# Mutating a nanobody against ribosome-binding factor A

Target, ribosome-binding factor A from Candidatus Jorgensenbacteria: MRSHHNEKLASVIEHELNLILVRDFNFGGAIVTILDATVSKDNLKARVRLGIIPYIKEVEAFMEIKKREREIRHKILKNTRLRAVPKLFFEIVQEQKTETA

Starting nanobody: QVQLQESGGGLVQAGGSLRLSCTTSGLSGRRYILSWFRQAPGEEREFVGAISSTSDYTDYADSVKGRFTISRDNAKNTFYLQMNSLKTEDTAVYYCAAYLLYPRSAGDPNEYWGQGTQVTVSS

Backbone model:
């Protein structure tokens, strides 16, 4: 029950966030991909894992998202039927060199 | 662990200048962004500016562009907010923050805040 609700909430956030990033952001040639979103058990926090290409654009793209974080949250509230949006925590998934191990 | 400590706040007349400092620890070897935010009483926290760990990227809120400058002194593990041409609407508690781009483990915090320092601009 609770995990199913959290999965639905995460799916709504991920979908709307993807639309927001595509429509309302200019990442200066960087490709920003939402890899997943998960919501904490208490529905207060959401972790959003990003892929950003190329590496040299990661800081710029990340900051663009962080400086407009409140705008993003307001747009999710406006464009969905959610009554509240969790605090969003963005992180970048670093490229792994697993083949050398 | 990451720690941030602001200093340099105070009372200043409009048109004056003030320099805030944020001393950092625990960031060595990490990829991160340092940022200043501010919050006036009864208002929501707002972005002021940011600098990357390599200092090759800076950004500022439109409301402070041309008046505020962020800089770093890597030898002192300190970054600064130089505030010139201060206005009464700049009155706020100013916070420094650090964002780690790559968290160490899933669920570890990647966002850290200082305690804040008060800036009061009188007319």
């Amino acid at each position: 029950m609770r995990s199913h609700h959290n999965e639905k909430l995460a799916s709504v956030i991920e979908h709307e966030l993807n639309l927001i990033l595509v429509r309302d952001f200019n990442f200066g040639g960087a490709i920003v991909t939402i890899l997943d979103a998960t919501v904490s058990k208490d529905n207060l926090k959401a972790r959003v894992r990003l892929g950003i290409i190329p590496y040299i654009k990661e800081v710029e793209a990340f900051m663009e998202i962080k400086k407009r974080e409140r705008e993003i949250r307001h747009k999710i509230l406006k464009n969905t039927r959610l009554r509240a949006v969790p605090k969003l925590f963005f992180e970048i998934v670093q490229e792994q060199k697993t083949e050398t191990a | 662990q990451v720690q941030l400590q602001e200093s340099g706040g105070g009372l200043v007349q409009a048109g004056g200048s003030l320099r805030l400092s944020c001393t950092t620890s625990g960031l060595s070897g990490r990829r991160y962004i340092l940022s200043w935010f501010r919050q006036a009483p009864g208002e929501e926290r707002e972005f002021v500016g940011a600098i990357s760990s390599t200092s090759d990227y800076t950004d500022y809120a439109d409301s402070v562009k041309g008046r505020f400058t962020i800089s770093r002194d890597n030898a002192k593990n300190t970054f600064y907010l130089q505030m010139n041409s201060l206005k009464t609407e700049d009155t706020a508690v100013y916070y420094c923050a650090a964002y780690l781009l790559y968290p160490r483990s899933a669920g570890d915090p990647n966002e850290y805040w200082g305690q804040g320092t008060q800036v009061t601009v009188s007319s």

The site was a helical face of the target between Tyr55 and His74, plus a strand spanning Phe89 to Ile92. The nanobody's CDR1, CDR2 and framework lay against the helical face, while CDR3 also reached the strand. Numbering runs sequentially along each chain, without an antibody scheme.

All structures and outcomes here were computed, and none was tested experimentally. Each mutant was built on the best design so far, the working design, and compared with it.

## Ile33Tyr, Tyr99Phe and Asn110Ser

The predicted effect of these mutations on binding was strongly unfavorable. Tyr33 in CDR1 covered the same target residues as isoleucine: Val59, Phe62 and Met63. In CDR3, Phe99 kept only the target's Lys66, and Ser110 lost asparagine's hydrogen bond to the target's Phe90 backbone. No single cause could be isolated.

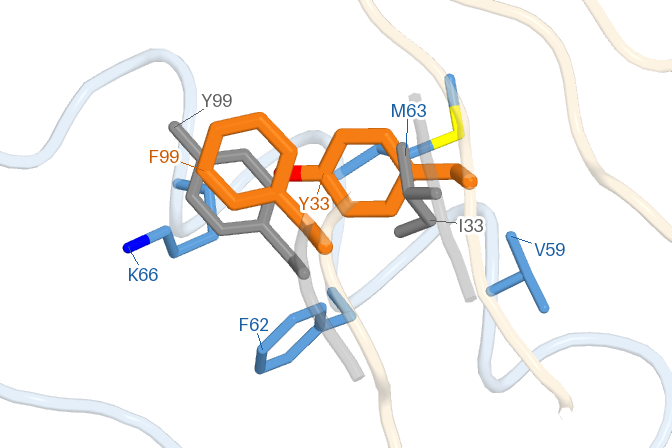
Ile33Tyr and Tyr99Phe with target Val59, Phe62, Met63 and Lys66; old side chains are gray, new ones orange and target residues blue. Only one of the repeated predictions is pictured each time, with dashes for its possible hydrogen bonds; only those that persist from model to model count as bonds in the text.

## Ser28Pro, Arg31Lys and Ala106Pro

Under these mutations, the modelled interface became stronger, and all were carried forward. Lys31 in CDR1 kept arginine's salt bridge to the target's Glu58, hydrogen-bonded to the backbone of Tyr55 and added packing against Val59. Neither proline made steady target contact, though they may have stiffened CDR1 and CDR3.

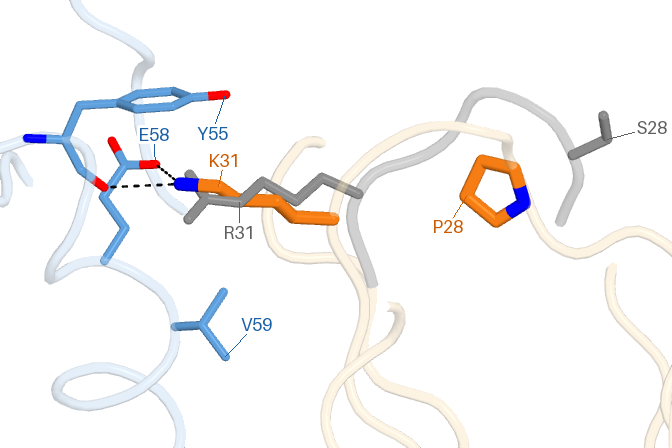
Arg31Lys and Ser28Pro with target Tyr55, Glu58 and Val59.

## Tyr99Phe, Asn110Tyr and Glu111Asp

With these CDR3 mutations in place, predicted binding was about as good as before, so the working design stayed. Tyr110 traded the backbone hydrogen bond to the target's Phe90 for bonds to Arg47 and Glu91, and lay along the strand. Phe99 added contact with the target's Met63, but Asp111 lost the salt bridge to its Lys87, and Lys31 the one to its Glu58.

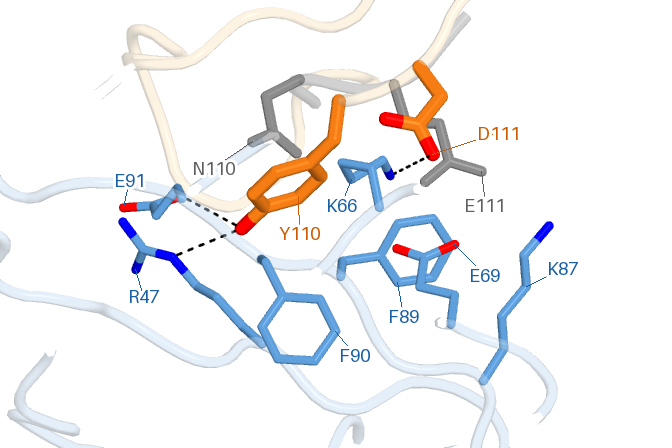
Asn110Tyr and Glu111Asp with target Arg47, Lys66, Lys87, Phe90 and Glu91.

## Ile51Trp and Tyr102Asn

The computed verdict was sharply reduced binding, with no reliable placement on the target. Ile51 in CDR2 had only grazed the target's Met63, while Tyr102 in CDR3 had hydrogen-bonded to Glu58 and rested against Ile92 and Gln94. Asparagine may have been too short for that role, or tryptophan may have distorted CDR2.

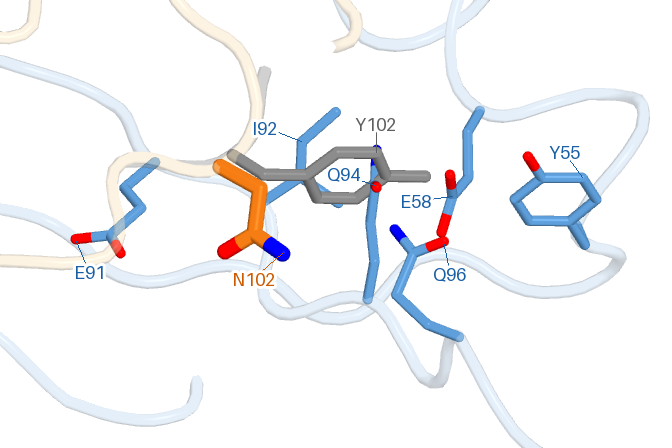
Tyr102Asn with target Glu58, Ile92 and Gln94.

## Ile33Trp

Against the working design, Ile33Trp was predicted to give a far poorer binder. Isoleucine had nestled against the target's hydrophobic Val59, Phe62 and Met63. The mutant had no dependable pose, suggesting that this patch could not accommodate an indole.

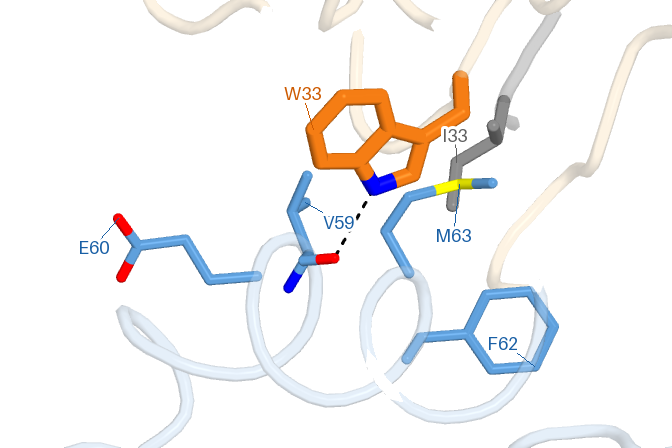
Ile33Trp with target Val59, Phe62 and Met63.

## Tyr99Phe and Glu111Asp

The predicted effect of this pair was favorable, and it joined the working design. Phe99 still leaned on the target's Lys66. Asp111 kept its salt bridge to that lysine, lost the one to Lys87 and remained near the like-charged Glu69, so the contacts did not explain the gain. The earlier mutant that also carried Asn110Tyr had only tied, so Tyr110 apparently cancelled the benefit.

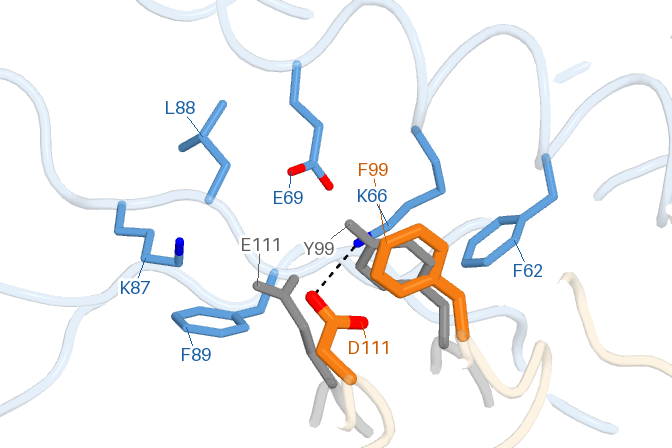
Glu111Asp and Tyr99Phe with target Lys66, Glu69, Lys87 and Phe89.

## Tyr57Lys and Asp59Glu

Under these CDR2 mutations, the modelled interface was about equally strong, and they were not kept. Lys57 still touched the target's Glu60 but lost Met63, which Glu59 picked up. Glu59 also preserved the salt bridge to the target's Lys67, so the changes may have balanced out.

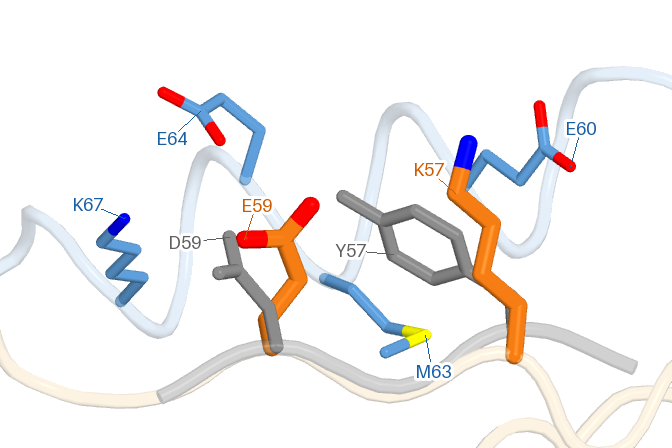
Asp59Glu and Tyr57Lys with target Glu60, Met63, Glu64 and Lys67.

## Ile33Phe

With Ile33Phe in place, the target was predicted to be engaged less well. The ring reached the target's Val59 and Lys66 as well as Phe62 and Met63. However, the binder's Leu101 lost its backbone hydrogen bond to Ile92, and Asp111 its salt bridge to Lys66. The extra bulk probably nudged CDR3 out of position.

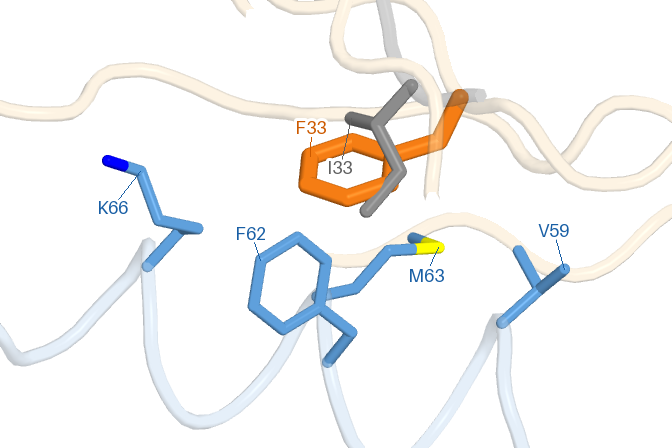
Ile33Phe with target Val59, Phe62, Met63 and Lys66.

## Ala50Asp and Leu101Trp

The computed verdict was greatly reduced binding, with no convincing pose. Ala50 in CDR2 had sat against the target's Met63, a greasy neighbor for a carboxylate. Leu101 in CDR3 had fitted among the target's Glu58, Val59, Phe62 and Ile92, where tryptophan may have been too large. Either could have been responsible.

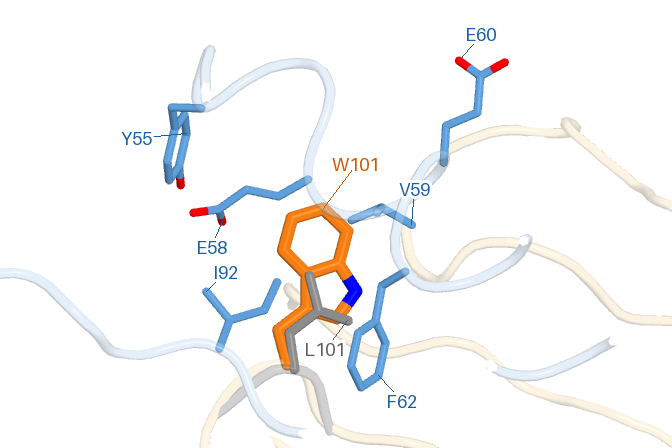
Leu101Trp laid onto the earlier design's pose, with target Glu58, Val59, Phe62 and Ile92.

## Ser55Thr

Ser55Thr was predicted to give a better binder and was carried forward. Neither side chain at this CDR2 position touched the target steadily. In the framework, Glu44 gained a salt bridge to the target's Arg73, and Tyr60 a backbone hydrogen bond to Lys67. Any benefit was presumably indirect, perhaps through loop shape.

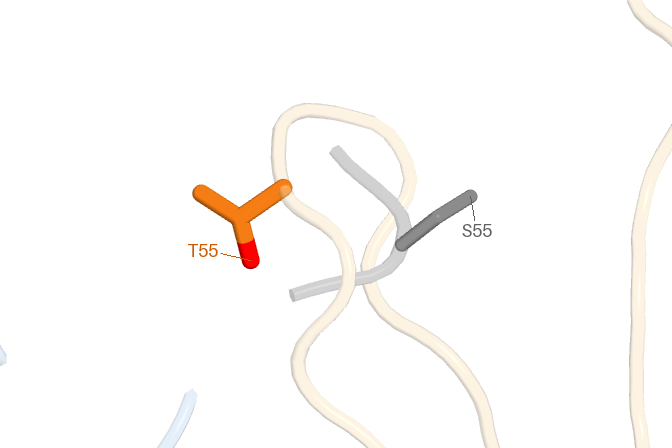
Ser55Thr, with no target residue close enough to draw.

## Arg30Ser, Tyr57Lys and Leu101Met

The predicted effect of these mutations was unfavorable. Met101 reproduced leucine's contacts, and Lys57 exchanged packing against the target's Met63 for a salt bridge to Glu60. In CDR1, Ser30 lost arginine's hydrogen bond to the target's Gln94, and Lys31 lost its bond to the Tyr55 backbone. A looser CDR1 was a plausible but unproven cause.

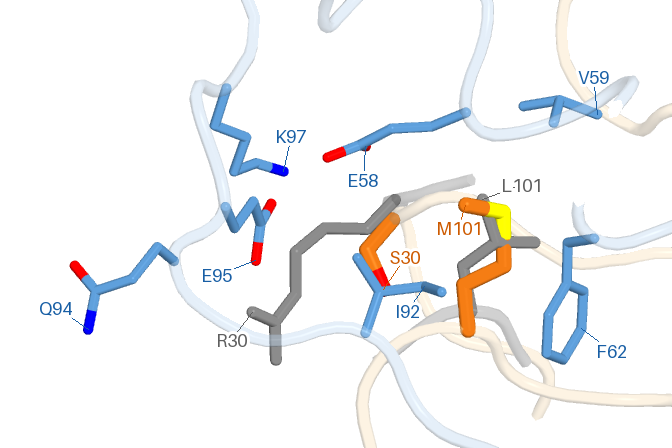
Leu101Met and Arg30Ser with target Val59, Phe62, Ile92 and Gln94.

## Ile33Leu and Phe99Tyr

Under this pair, the modelled interface became weaker. Leu33 shifted from the target's Val59 toward Lys66, and the binder's Lys31 lost its salt bridge to Glu58. Tyr99 touched Lys66 as phenylalanine had. Isoleucine's shape may have mattered, but the reversion at 99 could also have contributed.

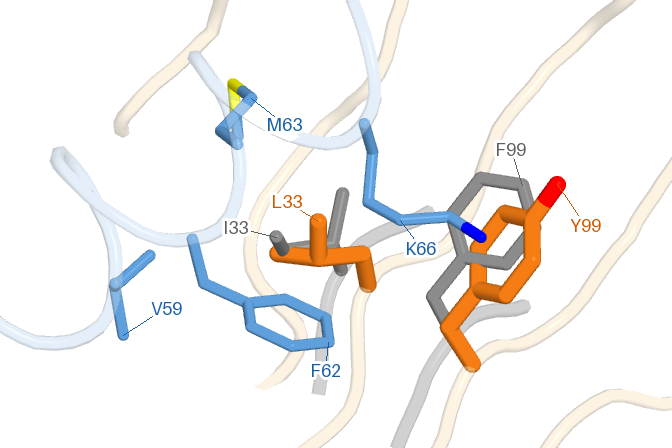
Ile33Leu and Phe99Tyr with target Val59, Phe62, Met63 and Lys66.

## Tyr57Ser and Tyr102Asp

With both tyrosines replaced, predicted engagement of the target was far worse. Ser57 gave up packing against the target's Glu60 and Met63, and Asp102 made no steady contact. Beyond losing the rings, the mutant put an acid where tyrosine had bonded to the target's Glu58, which probably invited repulsion.

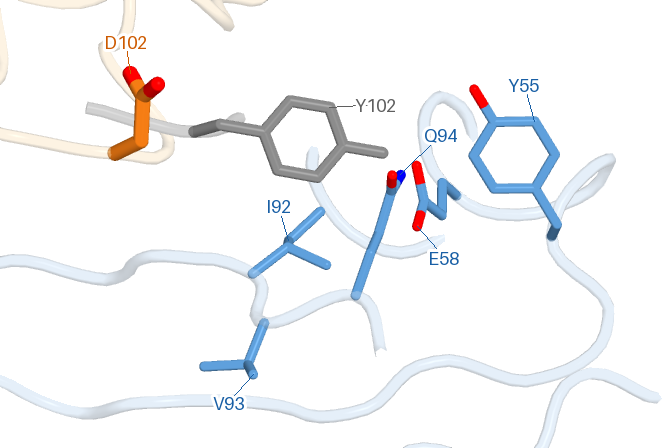
Tyr102Asp with target Glu58, Ile92 and Gln94.

## Ser52His and Asp59Glu

The computed verdict was reduced binding. His52 in CDR2 pressed against the target's Val59, Glu60 and Met63, a surface serine had only brushed. Glu59 kept the salt bridge to the target's Lys67, but the binder's Tyr60 lost its backbone bond there. Since Glu59 had appeared in a neutral mutant, crowding by histidine was the likelier cause.

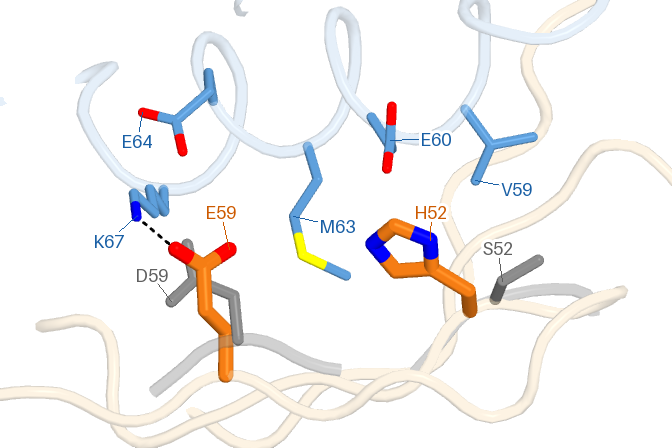
Asp59Glu and Ser52His with target Val59, Glu60, Met63 and Lys67.

## Leu101Phe

Leu101Phe was predicted to leave binding about unchanged and was not kept. Phenylalanine met the same target residues, Glu58, Val59, Phe62 and Ile92, and preserved the backbone hydrogen bond to Ile92. This spot seemed to have room for a phenyl ring without rewarding it.

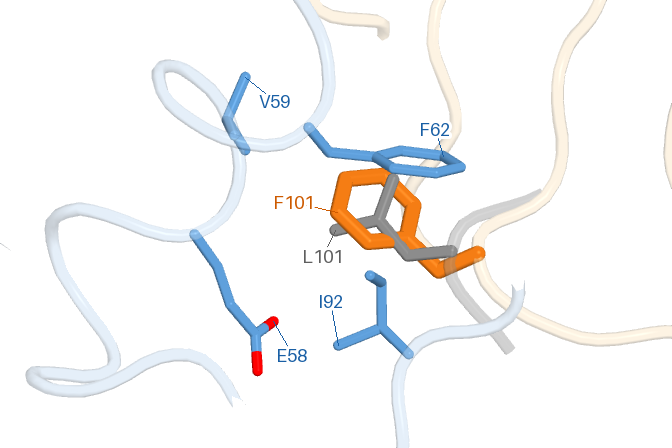
Leu101Phe with target Glu58, Val59, Phe62 and Ile92.

## Asp59Phe and Phe99Tyr

The predicted effect of this pair was strongly unfavorable, and no trustworthy pose emerged. Tyr99 had been compatible with the interface in earlier designs. Suspicion therefore fell on Phe59, which could not replace aspartate's salt bridge to the target's Lys67.

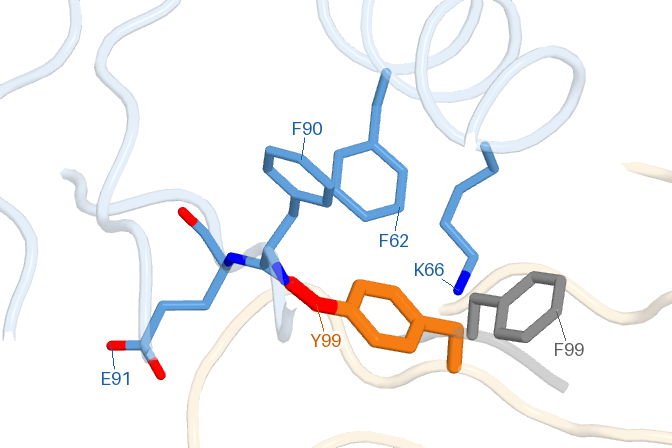
Phe99Tyr with target Phe62 and Lys66.

## Tyr57Trp, Asp59Leu and Asp111Ile

Under these mutations, the modelled interface became far weaker, and the binder could not be placed reliably. Leu59 and Ile111 removed the acids paired with the target's Lys67 and Lys66, while Trp57 added bulk beside its Glu60 and Met63. Lost charge pairing was a reasonable, though not isolated, explanation.

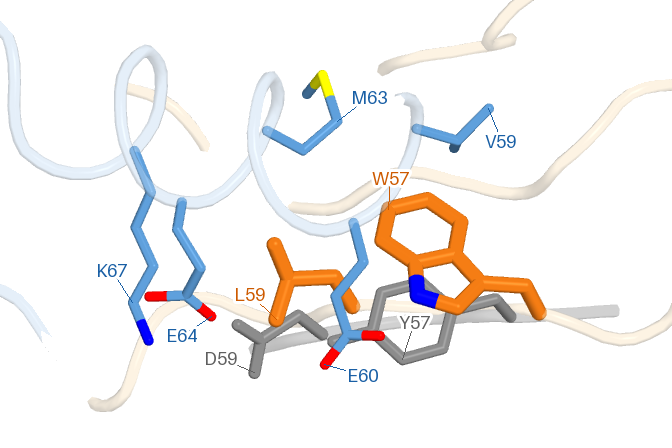
Tyr57Trp and Asp59Leu with target Glu60, Met63, Glu64 and Lys67.

## What this target wants from a binder

The best design carried Ser28Pro, Arg31Lys, Ser55Thr, Tyr99Phe, Ala106Pro and Glu111Asp. Its predicted binding was far better than the starting nanobody's, with a confidently modelled interface.

Final sequence: QVQLQESGGGLVQAGGSLRLSCTTSGLPGRKYILSWFRQAPGEEREFVGAISSTTDYTDYADSVKGRFTISRDNAKNTFYLQMNSLKTEDTAVYYCAAFLLYPRSPGDPNDYWGQGTQVTVSS

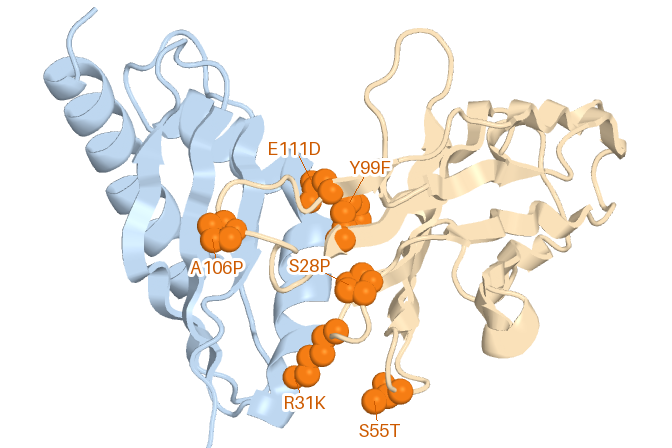
The final complex, with the target pale blue, the binder pale orange and side chains that differ from the start as orange spheres.

The predictions favored a close hydrophobic fit over the target's Val59, Phe62 and Met63: isoleucine at binder position 33, leucine or phenylalanine at 101, and probably small residues at 50 and 52. Along the strand, they favored keeping the backbone hydrogen bond from position 101 to the target's Ile92, and the bond from Asn110 to its Phe90 backbone.

Around that core, the favored designs matched the target's charges. The binder's Lys31 and Tyr102 met the target's Glu58, while acids at binder positions 59, 111 and 44 met its Lys67, Lys66 and Arg73. Phe99 also rested against that Lys66.

The predictions argued most directly against aromatic bulk at 33. On evidence from combined mutations, they also disfavored shrinking Tyr102 and making 59 hydrophobic. Touching more of the target did not by itself improve predicted binding.